# Designing a minibinder against a Lachnospiraceae ANTAR domain

The target is an ANTAR domain protein from Lachnospiraceae bacteria. Its largely helical binding site combines acidic side chains with nonpolar patches rich in leucine and methionine.

Target sequence: MSSSIVIALPKIEDAKKIRTILNRHGLTVASVCSSVSNALASISELDSGVLICGYKLTDAYYKDALDDLPQYFEMLLLASQRIIDEAPNSVSTVQMPMKASVLIDTVNDMLYHLERRIKKEKKKPKPRSEKEQNYISNAKRLLMEKNQMTEEEAYRHIQKCSMDSGTNMVETAQMLLMLMYDEI

The binder has 91 residues and meets the site with three helices.

Starting binder sequence: MSQAEKIREELRLLYRFLRFVRRVFPADEEVIRELTKEIKELAKEYYKIYRELKKTGKEVDISGLKEKKKKILKKARKYYFEMLKKEREEQ

In silico complex, binder last:
């Protein structure tokens, strides 16, 4: 499982410069942008990784992106020391102006620990709650009713969508319910 | 639950749905490219309202956005069932 890098800085030219630095050191950047909305949209299409983010983007401040990061994305804030002093402890930071070596080492360290966390958490599947079981059961029922699948075919279809989308069975069932329900 | 919290949850669902559509539907179809573009634009509109709500605290009428969501879901549903029917016929 390969993690990705997204860069969001207020000037797109600065984001492109950082992309060049990272690429030269074997770190592939999936996207560069200048807004929180575009960063979150790019991140939603990826499995895991690091968002390298400035303090203020064209549409909002970094905290708006931080609040909505998915489970396996972590933020690296590039900012002045004054801003870093006030940042949450959960956010990795690099002080501007920065040396390329510090940026690269920080990103590599973040990716290494993230990938280890992902492996550890995927080895320990949690039992499903009654609510979570209901999502899967309801998605099966609708597939059986609306597409004339057997129960086995419906379950296998949900598994296929889970594998294709890279999400667990419960989240996959939620998406299928959202798709198949007429009134929402 | 506040309107801001409801909109934040809608944003999360829209991003999950974008991922689902991109990965589960054939990405080379014009209809799917249009659909993902529409989902992204809808998420931007919800995000803009979320920011305004945080700034002012004043509730906003989102019925127009809900209608856009319904149209997007209806299109996605039609294509999904067409895809399933084609797959069953090919087995």
């Amino acid at each position: 499982m390969s993690s990705s890098i997204v860069i969001a800085l207020p000037k797109i030219e600065d984001a492109k410069k950082i992309r060049t630095i990272l690429n030269r050191h074997g770190l592939t950047v999936a996207s560069v942008c200048s807004s929180v909305s575009n960063a979150l949209a790019s991140i939603s299409e990826l499995d895991s990784g690091v968002l390298i983010c400035g303090y203020k983007l064209t549409d909002a401040y970094y905290k708006d992106a931080l609040d909505d990061l998915p489970q396996y994305f972590e933020m690296l804030l590039l900012a002045s020391q004054r801003i870093i002093d006030e940042a949450p402890n959960s956010v990795s930071t690099v002080q501007m102006p920065m040396k390329a070596s510090v940026l690269i080492d920080t990103v590599n360290d973040m990716l290494y620990h993230l990938e280890r966390r992902i492996k550890k958490e995927k080895k320990k599947p949690k039992p499903r709650s009654e609510k979570e079981q209901n999502y899967i059961s309801n998605a099966k029922r609708l597939l059986m009713e609306k597409n004339q699948m057997t129960e086995e075919e419906a379950y296998r279809h949900i598994q296929k969508c889970s594998m294709d989308s890279g999400t667990n069975m419960v989240e996959t069932a939620q998406m299928l319910l959202m798709l198949m329900y007429d009134e929402i | 639950m506040s309107q801001a919290e409801k909109i934040r949850e809608e944003l999360r669902l829209l991003y999950r749905f974008l991922r689902f559509v991109r990965r589960v539907f054939p990405a080379d179809e014009e209809v799917i490219r249009e659909l993902t573009k529409e989902i992204k634009e809808l998420a931007k509109e919800y995000y803009k309202i979320y920011r305004e709500l945080k700034k002012t605290g004043k509730e906003v009428d989102i019925s127009g956005l809900k209608e856009k969501k319904k149209k997007i879901l209806k299109k996605a549903r039609k294509y999904y069932f067409e895809m399933l029917k084609k797959e069953r016929e090919e087995q």

All structures and binding outcomes here are computed predictions, and none comes from an experiment. Each trial alters the running best, initially the starting design, and is compared with it.

## Trial 1: Lys40Leu

Binder Lys40, in helix 2, forms a salt bridge with target Glu45. What happens when leucine removes the charge?

Result: The substitution is predicted to be tolerated, and the running best stays. Leu40 rests against target Ala41, a nonpolar contact that may offset the lost bridge.

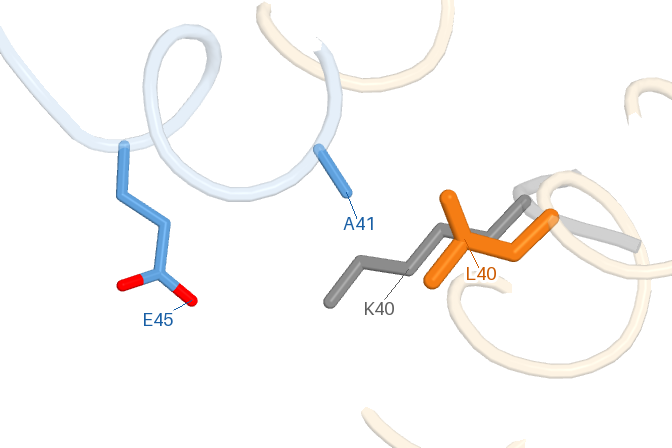
Lys40Leu, with the old side chain in gray, the new one in orange, and target Ala41 and Glu45 in blue. These views use one predicted model apiece and draw its polar contacts as dashes; the discussion ignores those that don't recur across predictions.

## Trial 2: Leu18Phe

In helix 1, binder Leu18 lies against target Glu45. How does a larger, aromatic side chain fare?

Result: The ranking is essentially unchanged, so leucine stays. Phe18 meets the same glutamate, and its extra bulk apparently adds little.

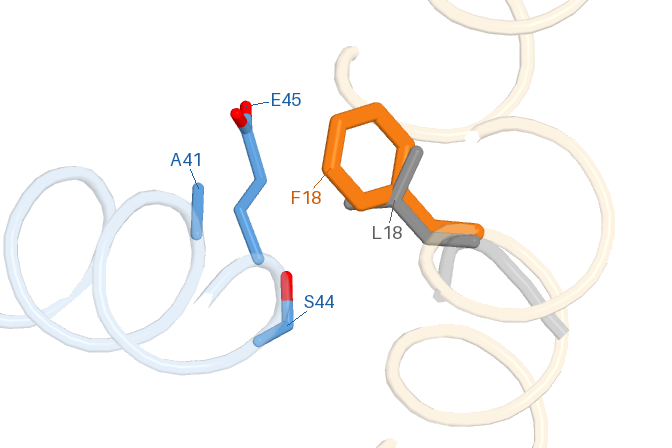
Leu18Phe beside target Ala41, Ser44 and Glu45.

## Trial 3: Tyr80Lys

Binder Tyr80, in helix 3, hydrogen-bonds to target His157 and nestles against it, Leu176, Leu179 and Met180. What does lysine do here?

Result: It is predicted to be harmless but is not adopted. Lys80 keeps the His157 hydrogen bond and the Leu179 contact, suggesting that a long chain with a polar tip can stand in for tyrosine.

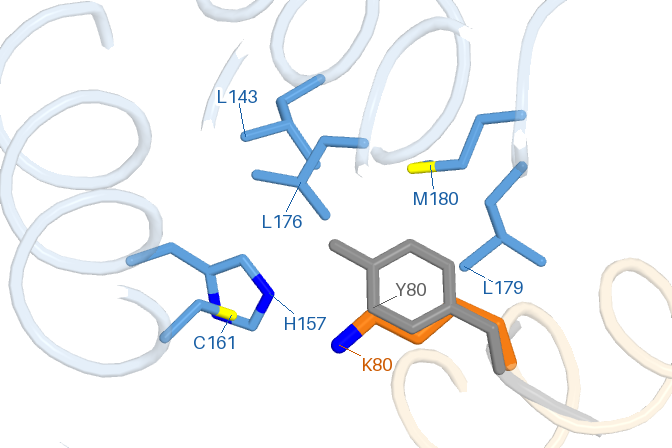
Tyr80Lys among target His157, Leu176, Leu179 and Met180.

## Trial 4: Phe20Tyr, Lys40Trp and Leu73Lys

Binder Phe20 (helix 1) contacts target Cys161, Met175 and Leu176. Binder Lys40 pairs with target Glu45, and Leu73 (helix 3) touches target Met178. How do tyrosine, tryptophan and lysine fare in their respective places?

Result: The combination is predicted to be severely damaging and is discarded. Tyr20 keeps the same neighbors, Trp40 trades the salt bridge for contact with target Ala41, and Lys73 adds hydrogen bonds to the target backbone. Burying a hydroxyl at position 20 may be costly, but no substitution is isolated.

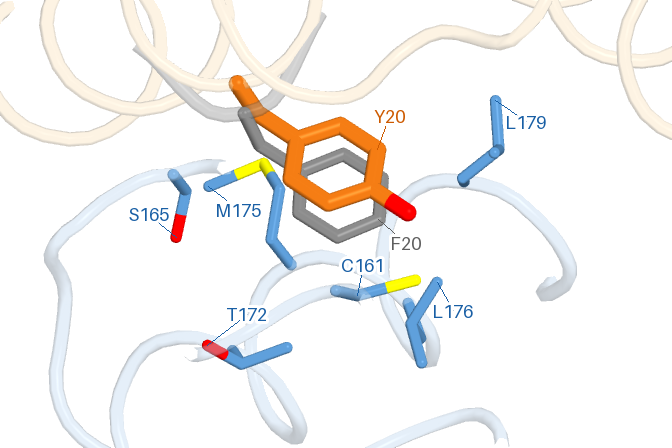
Phe20Tyr with target Cys161, Met175 and Leu176.

## Trial 5: Arg23Glu

Binder Arg23, in helix 1, forms a salt bridge with target Asp47 and hydrogen-bonds to the backbone of target Glu45 and Ser165. What follows from reversing its charge?

Result: The design ranks lower, and arginine stays. Glu23 retains only a contact with Ser165, probably because a carboxylate cannot donate hydrogen bonds and is repelled by acidic neighbors.

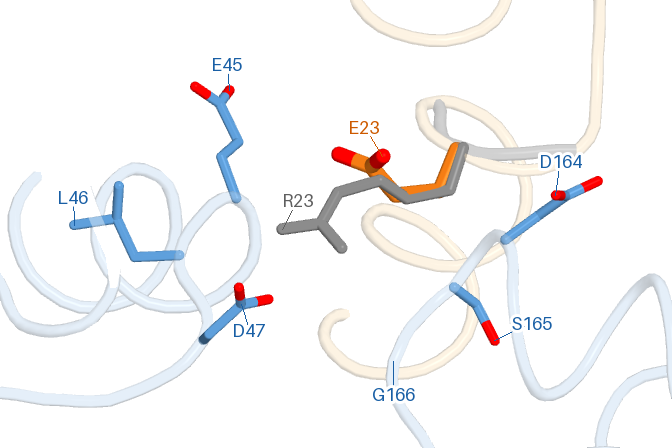
Arg23Glu near target Glu45, Asp47 and Ser165.

## Trial 6: Lys44Leu

Binder Lys44, in helix 2, hydrogen-bonds to target Asn38. Does a nonpolar replacement matter?

Result: The two designs are about level by the score, so the running best stands. Leu44 loses the bond and only grazes target Ser37, which suggests the bond contributes little.

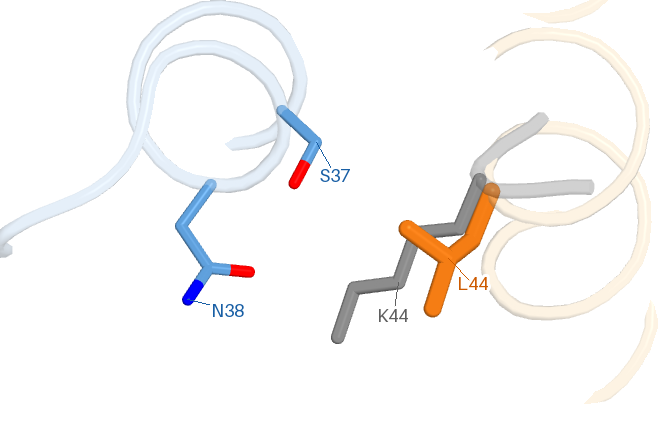
Lys44Leu beside target Ser37 and Asn38.

## Trial 7: Tyr47Trp

Binder Tyr47, in helix 2, sits against target Val36 and Ala60. What is the effect of a larger ring system?

Result: The substitution is predicted to be advantageous and enters the running best. Trp47 contacts target Val36, Ser37, Leu40 and Asp64, and its broad indole plausibly covers this partly nonpolar patch more fully. Elsewhere, binder Arg8 gains a salt bridge to target Asp64, while binder Lys44 loses its hydrogen bond.

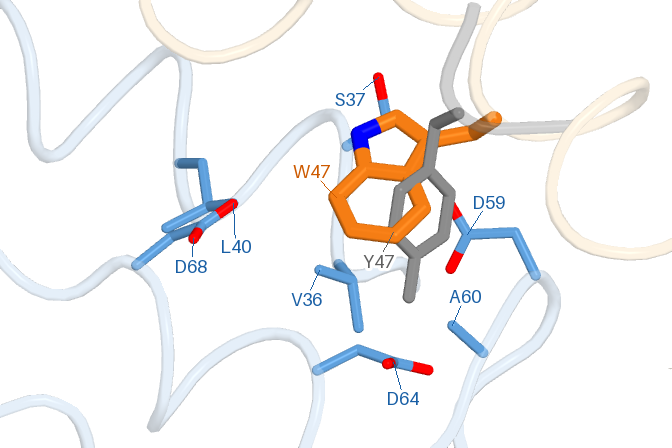
Tyr47Trp with target Val36, Ser37, Leu40, Ala60 and Asp64.

## Trial 8: Tyr15Glu, Tyr50Phe and Arg88Asn

Binder Tyr15 (helix 1) hydrogen-bonds to target Ser37 and covers target Leu40 and Ala41. Binder Tyr50 (helix 2) skims target Asp64, and Arg88 (helix 3) brushes the region around target Gln148. What happens when all three change?

Result: The variant is inferior by the score and is dropped. Glu15 keeps only Leu40, Phe50 has no lasting contact, and Asn88 just reaches target Asn147. Losing the Tyr15 ring is a plausible cause, though the effects cannot be separated.

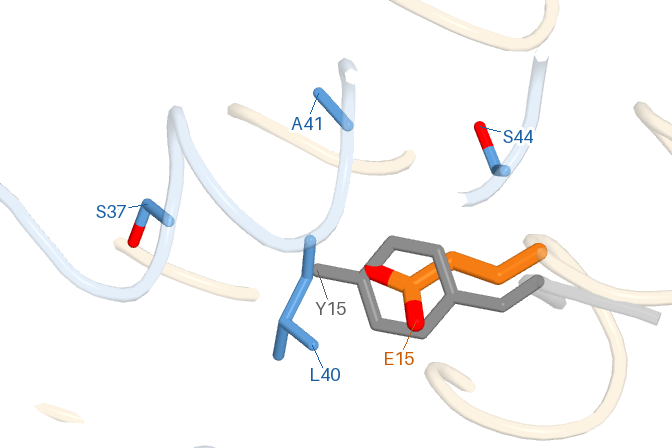
Tyr15Glu with target Ser37, Leu40, Ala41 and Ser44.

## Trial 9: Arg23Ile, Tyr50Leu and Tyr80Phe

Binder Arg23 pairs with target Asp47, Tyr50 lies just within reach of target Asp64, and Tyr80 hydrogen-bonds to target His157. How does the interface respond when all become nonpolar?

Result: The modelled interface deteriorates sharply, and nothing is kept. Ile23 loses arginine's polar bonds, Leu50 grazes target Asp68, and Phe80 keeps its nonpolar partners but loses His157. The missing polar interactions probably matter, although their shares are unknown.

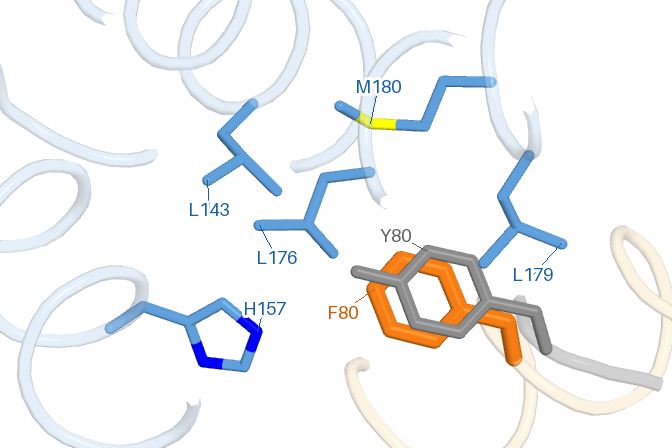
Tyr80Phe among target His157, Leu176, Leu179 and Met180.

## Trial 10: Arg51Tyr

Binder Arg51, in helix 2, touches target Asp59 and hydrogen-bonds to its backbone. What does tyrosine change?

Result: The substitution is predicted to be tolerated, leaving the running best as it is. Tyr51 makes only glancing contact with Asp59. The bond may be dispensable, or offset by gains elsewhere, such as binder Arg16 bonding to target Gln174.

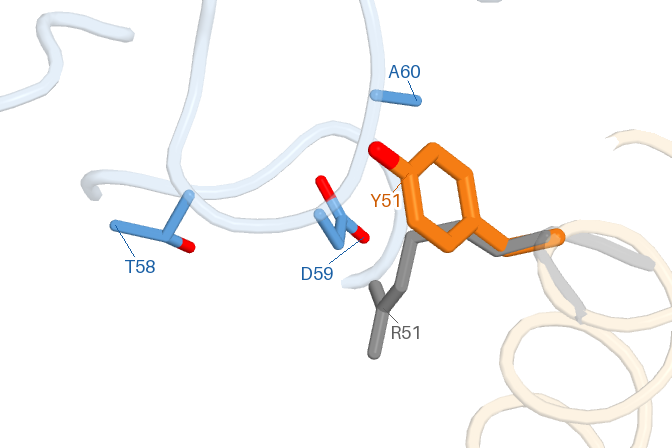
Arg51Tyr beside target Thr58, Asp59 and Ala60.

## Trial 11: Arg23Met, Trp47Tyr and Tyr80Leu

Binder Arg23 engages target Asp47, Trp47 covers the patch around target Val36, and Tyr80 bonds to target His157. What comes of replacing them together?

Result: The design ranks far lower and is set aside. Its placement on the target is too uncertain for contacts to be read. Undoing Tyr47Trp likely contributes, and the other substitutions may compound the loss.

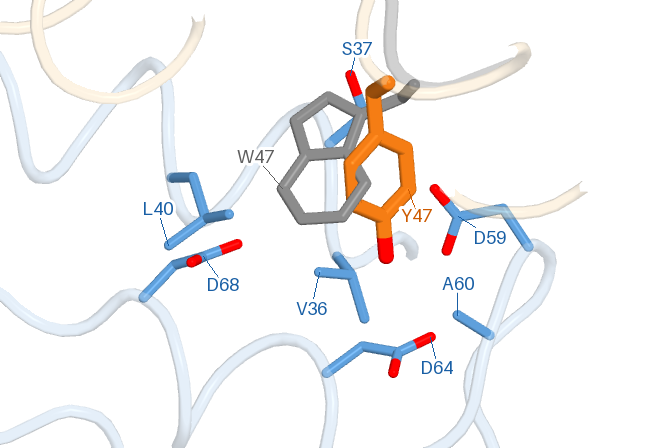
Trp47Tyr, shown with target Val36, Ser37, Leu40 and Asp64.

## Trial 12: Arg88Lys

Binder Arg88 lightly contacts target Asn147, Gln148, Met149 and Glu153. How does another positive side chain compare?

Result: Lysine is predicted to be harmless but is not carried forward. It only brushes Asn147 and Gln148, so neither side chain seems to contribute much in this design.

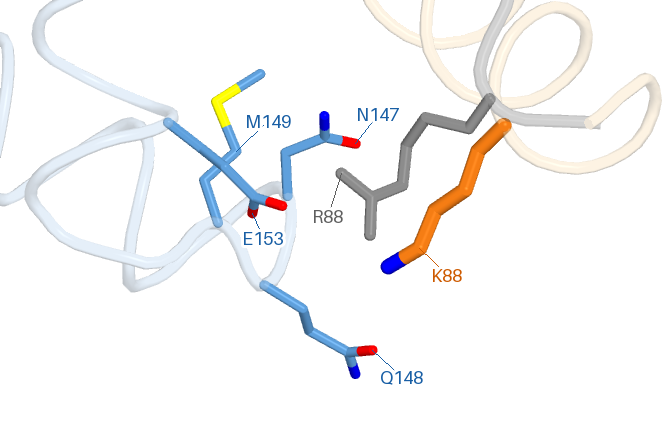
Arg88Lys near target Asn147, Gln148, Met149 and Glu153.

## Trial 13: Arg23Asp, Tyr50Arg and Leu84Tyr

Binder Arg23 bridges to target Asp47, Tyr50 skims target Asp64, and Leu84 (helix 3) touches target Asn147. What do aspartate, arginine and tyrosine do at these positions?

Result: Together they are predicted to be harmful, so the running best holds. Arg50 gains a salt bridge to target Asp68 and Tyr84 meets target His157, but Asp23 merely touches target Ser165. By analogy with Arg23Glu, the charge reversal is a likely cause.

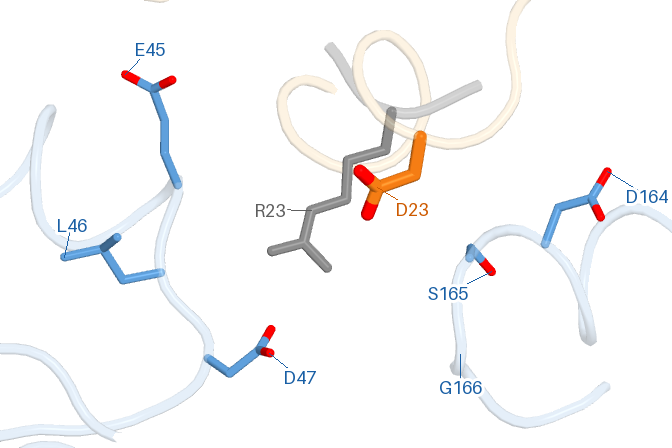
Arg23Asp near target Glu45, Asp47 and Ser165.

## Trial 14: Phe17Leu, Arg51Tyr and Arg88Lys

Binder Phe17 (helix 1) lies against target Met175, Met178 and Leu179. Binder Arg51 bonds to the backbone of target Asp59, and Arg88 brushes the region around target Gln148. How does this set of substitutions fare?

Result: The modelled interface improves, and all three join the running best. Leu17 keeps only Met175, Tyr51 makes faint contacts, and Lys88 hydrogen-bonds to the backbone of target Asn147 and Gln148. Binder Leu13 and Phe20 now reach target Met178 and Leu179, respectively. Arg51Tyr and Arg88Lys were each neutral alone, so the smaller Leu17 may let the helices settle differently, or the gain may need the combination.

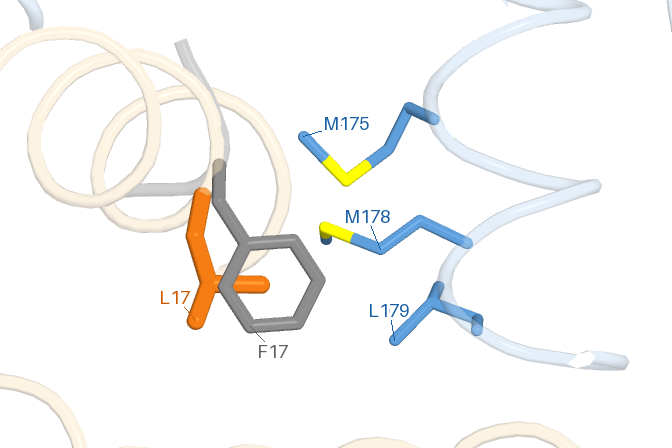
Phe17Leu with target Met175, Met178 and Leu179.

## Trial 15: Leu18Phe

Binder Leu18 now rests on target Ala41. What does phenylalanine do in this setting?

Result: The variant is inferior by the score, and leucine stays. Phe18 contacts target Glu45 instead, while binder Trp47 loses a contact with target Ala60. The same substitution was neutral earlier, so the altered interface may leave less room for a ring.

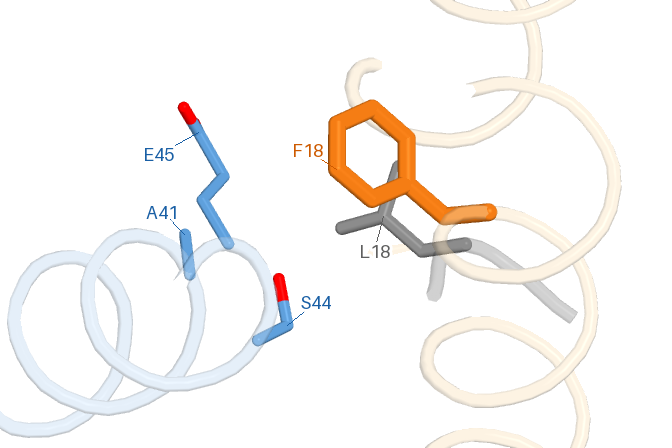
Leu18Phe with target Ala41, Ser44 and Glu45.

## The overall best design

The best design carries Phe17Leu, Tyr47Trp, Arg51Tyr and Arg88Lys, and it ranks far higher than the start, with a confidently predicted interface.

Final binder sequence: MSQAEKIREELRLLYRLLRFVRRVFPADEEVIRELTKEIKELAKEYWKIYYELKKTGKEVDISGLKEKKKKILKKARKYYFEMLKKEKEEQ

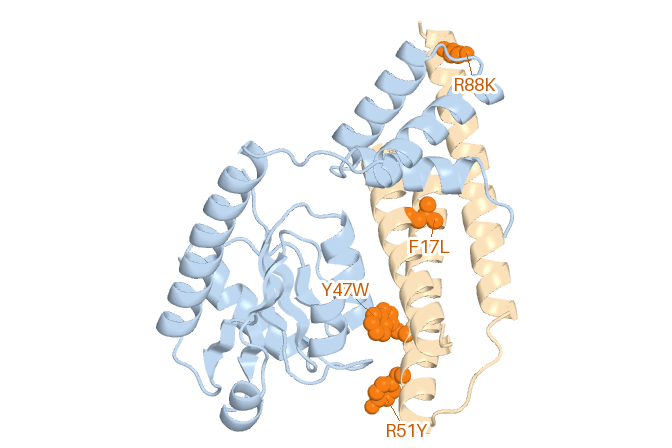
The final complex, with the target in pale blue, the binder in pale orange and the side chains that differ from the start as orange spheres.

## What this target wants from a binder

The predictions favor positive side chains facing the target's acidic residues. Binder Arg23 has the best support, since every variant replacing it ranks lower. Binder Arg8, Arg12, Arg19, Arg22 and Arg77 also form modelled salt bridges but are untested.

On the nonpolar patches, the predictions favor tryptophan at binder position 47 and leucine at 18, with Tyr15 and Phe20 retained, although the evidence for those two comes from combined substitutions. Position 80 appears to suit a hydrogen-bond donor that reaches target His157, either tyrosine or lysine. Leu17, Tyr51 and Lys88 are favored as a set, while positions 40 and 44 each tolerate leucine.

The predictions argue against an acidic residue at binder position 23, extra bulk at 18 in the final design, and combinations that strip the polar groups from both 23 and 80.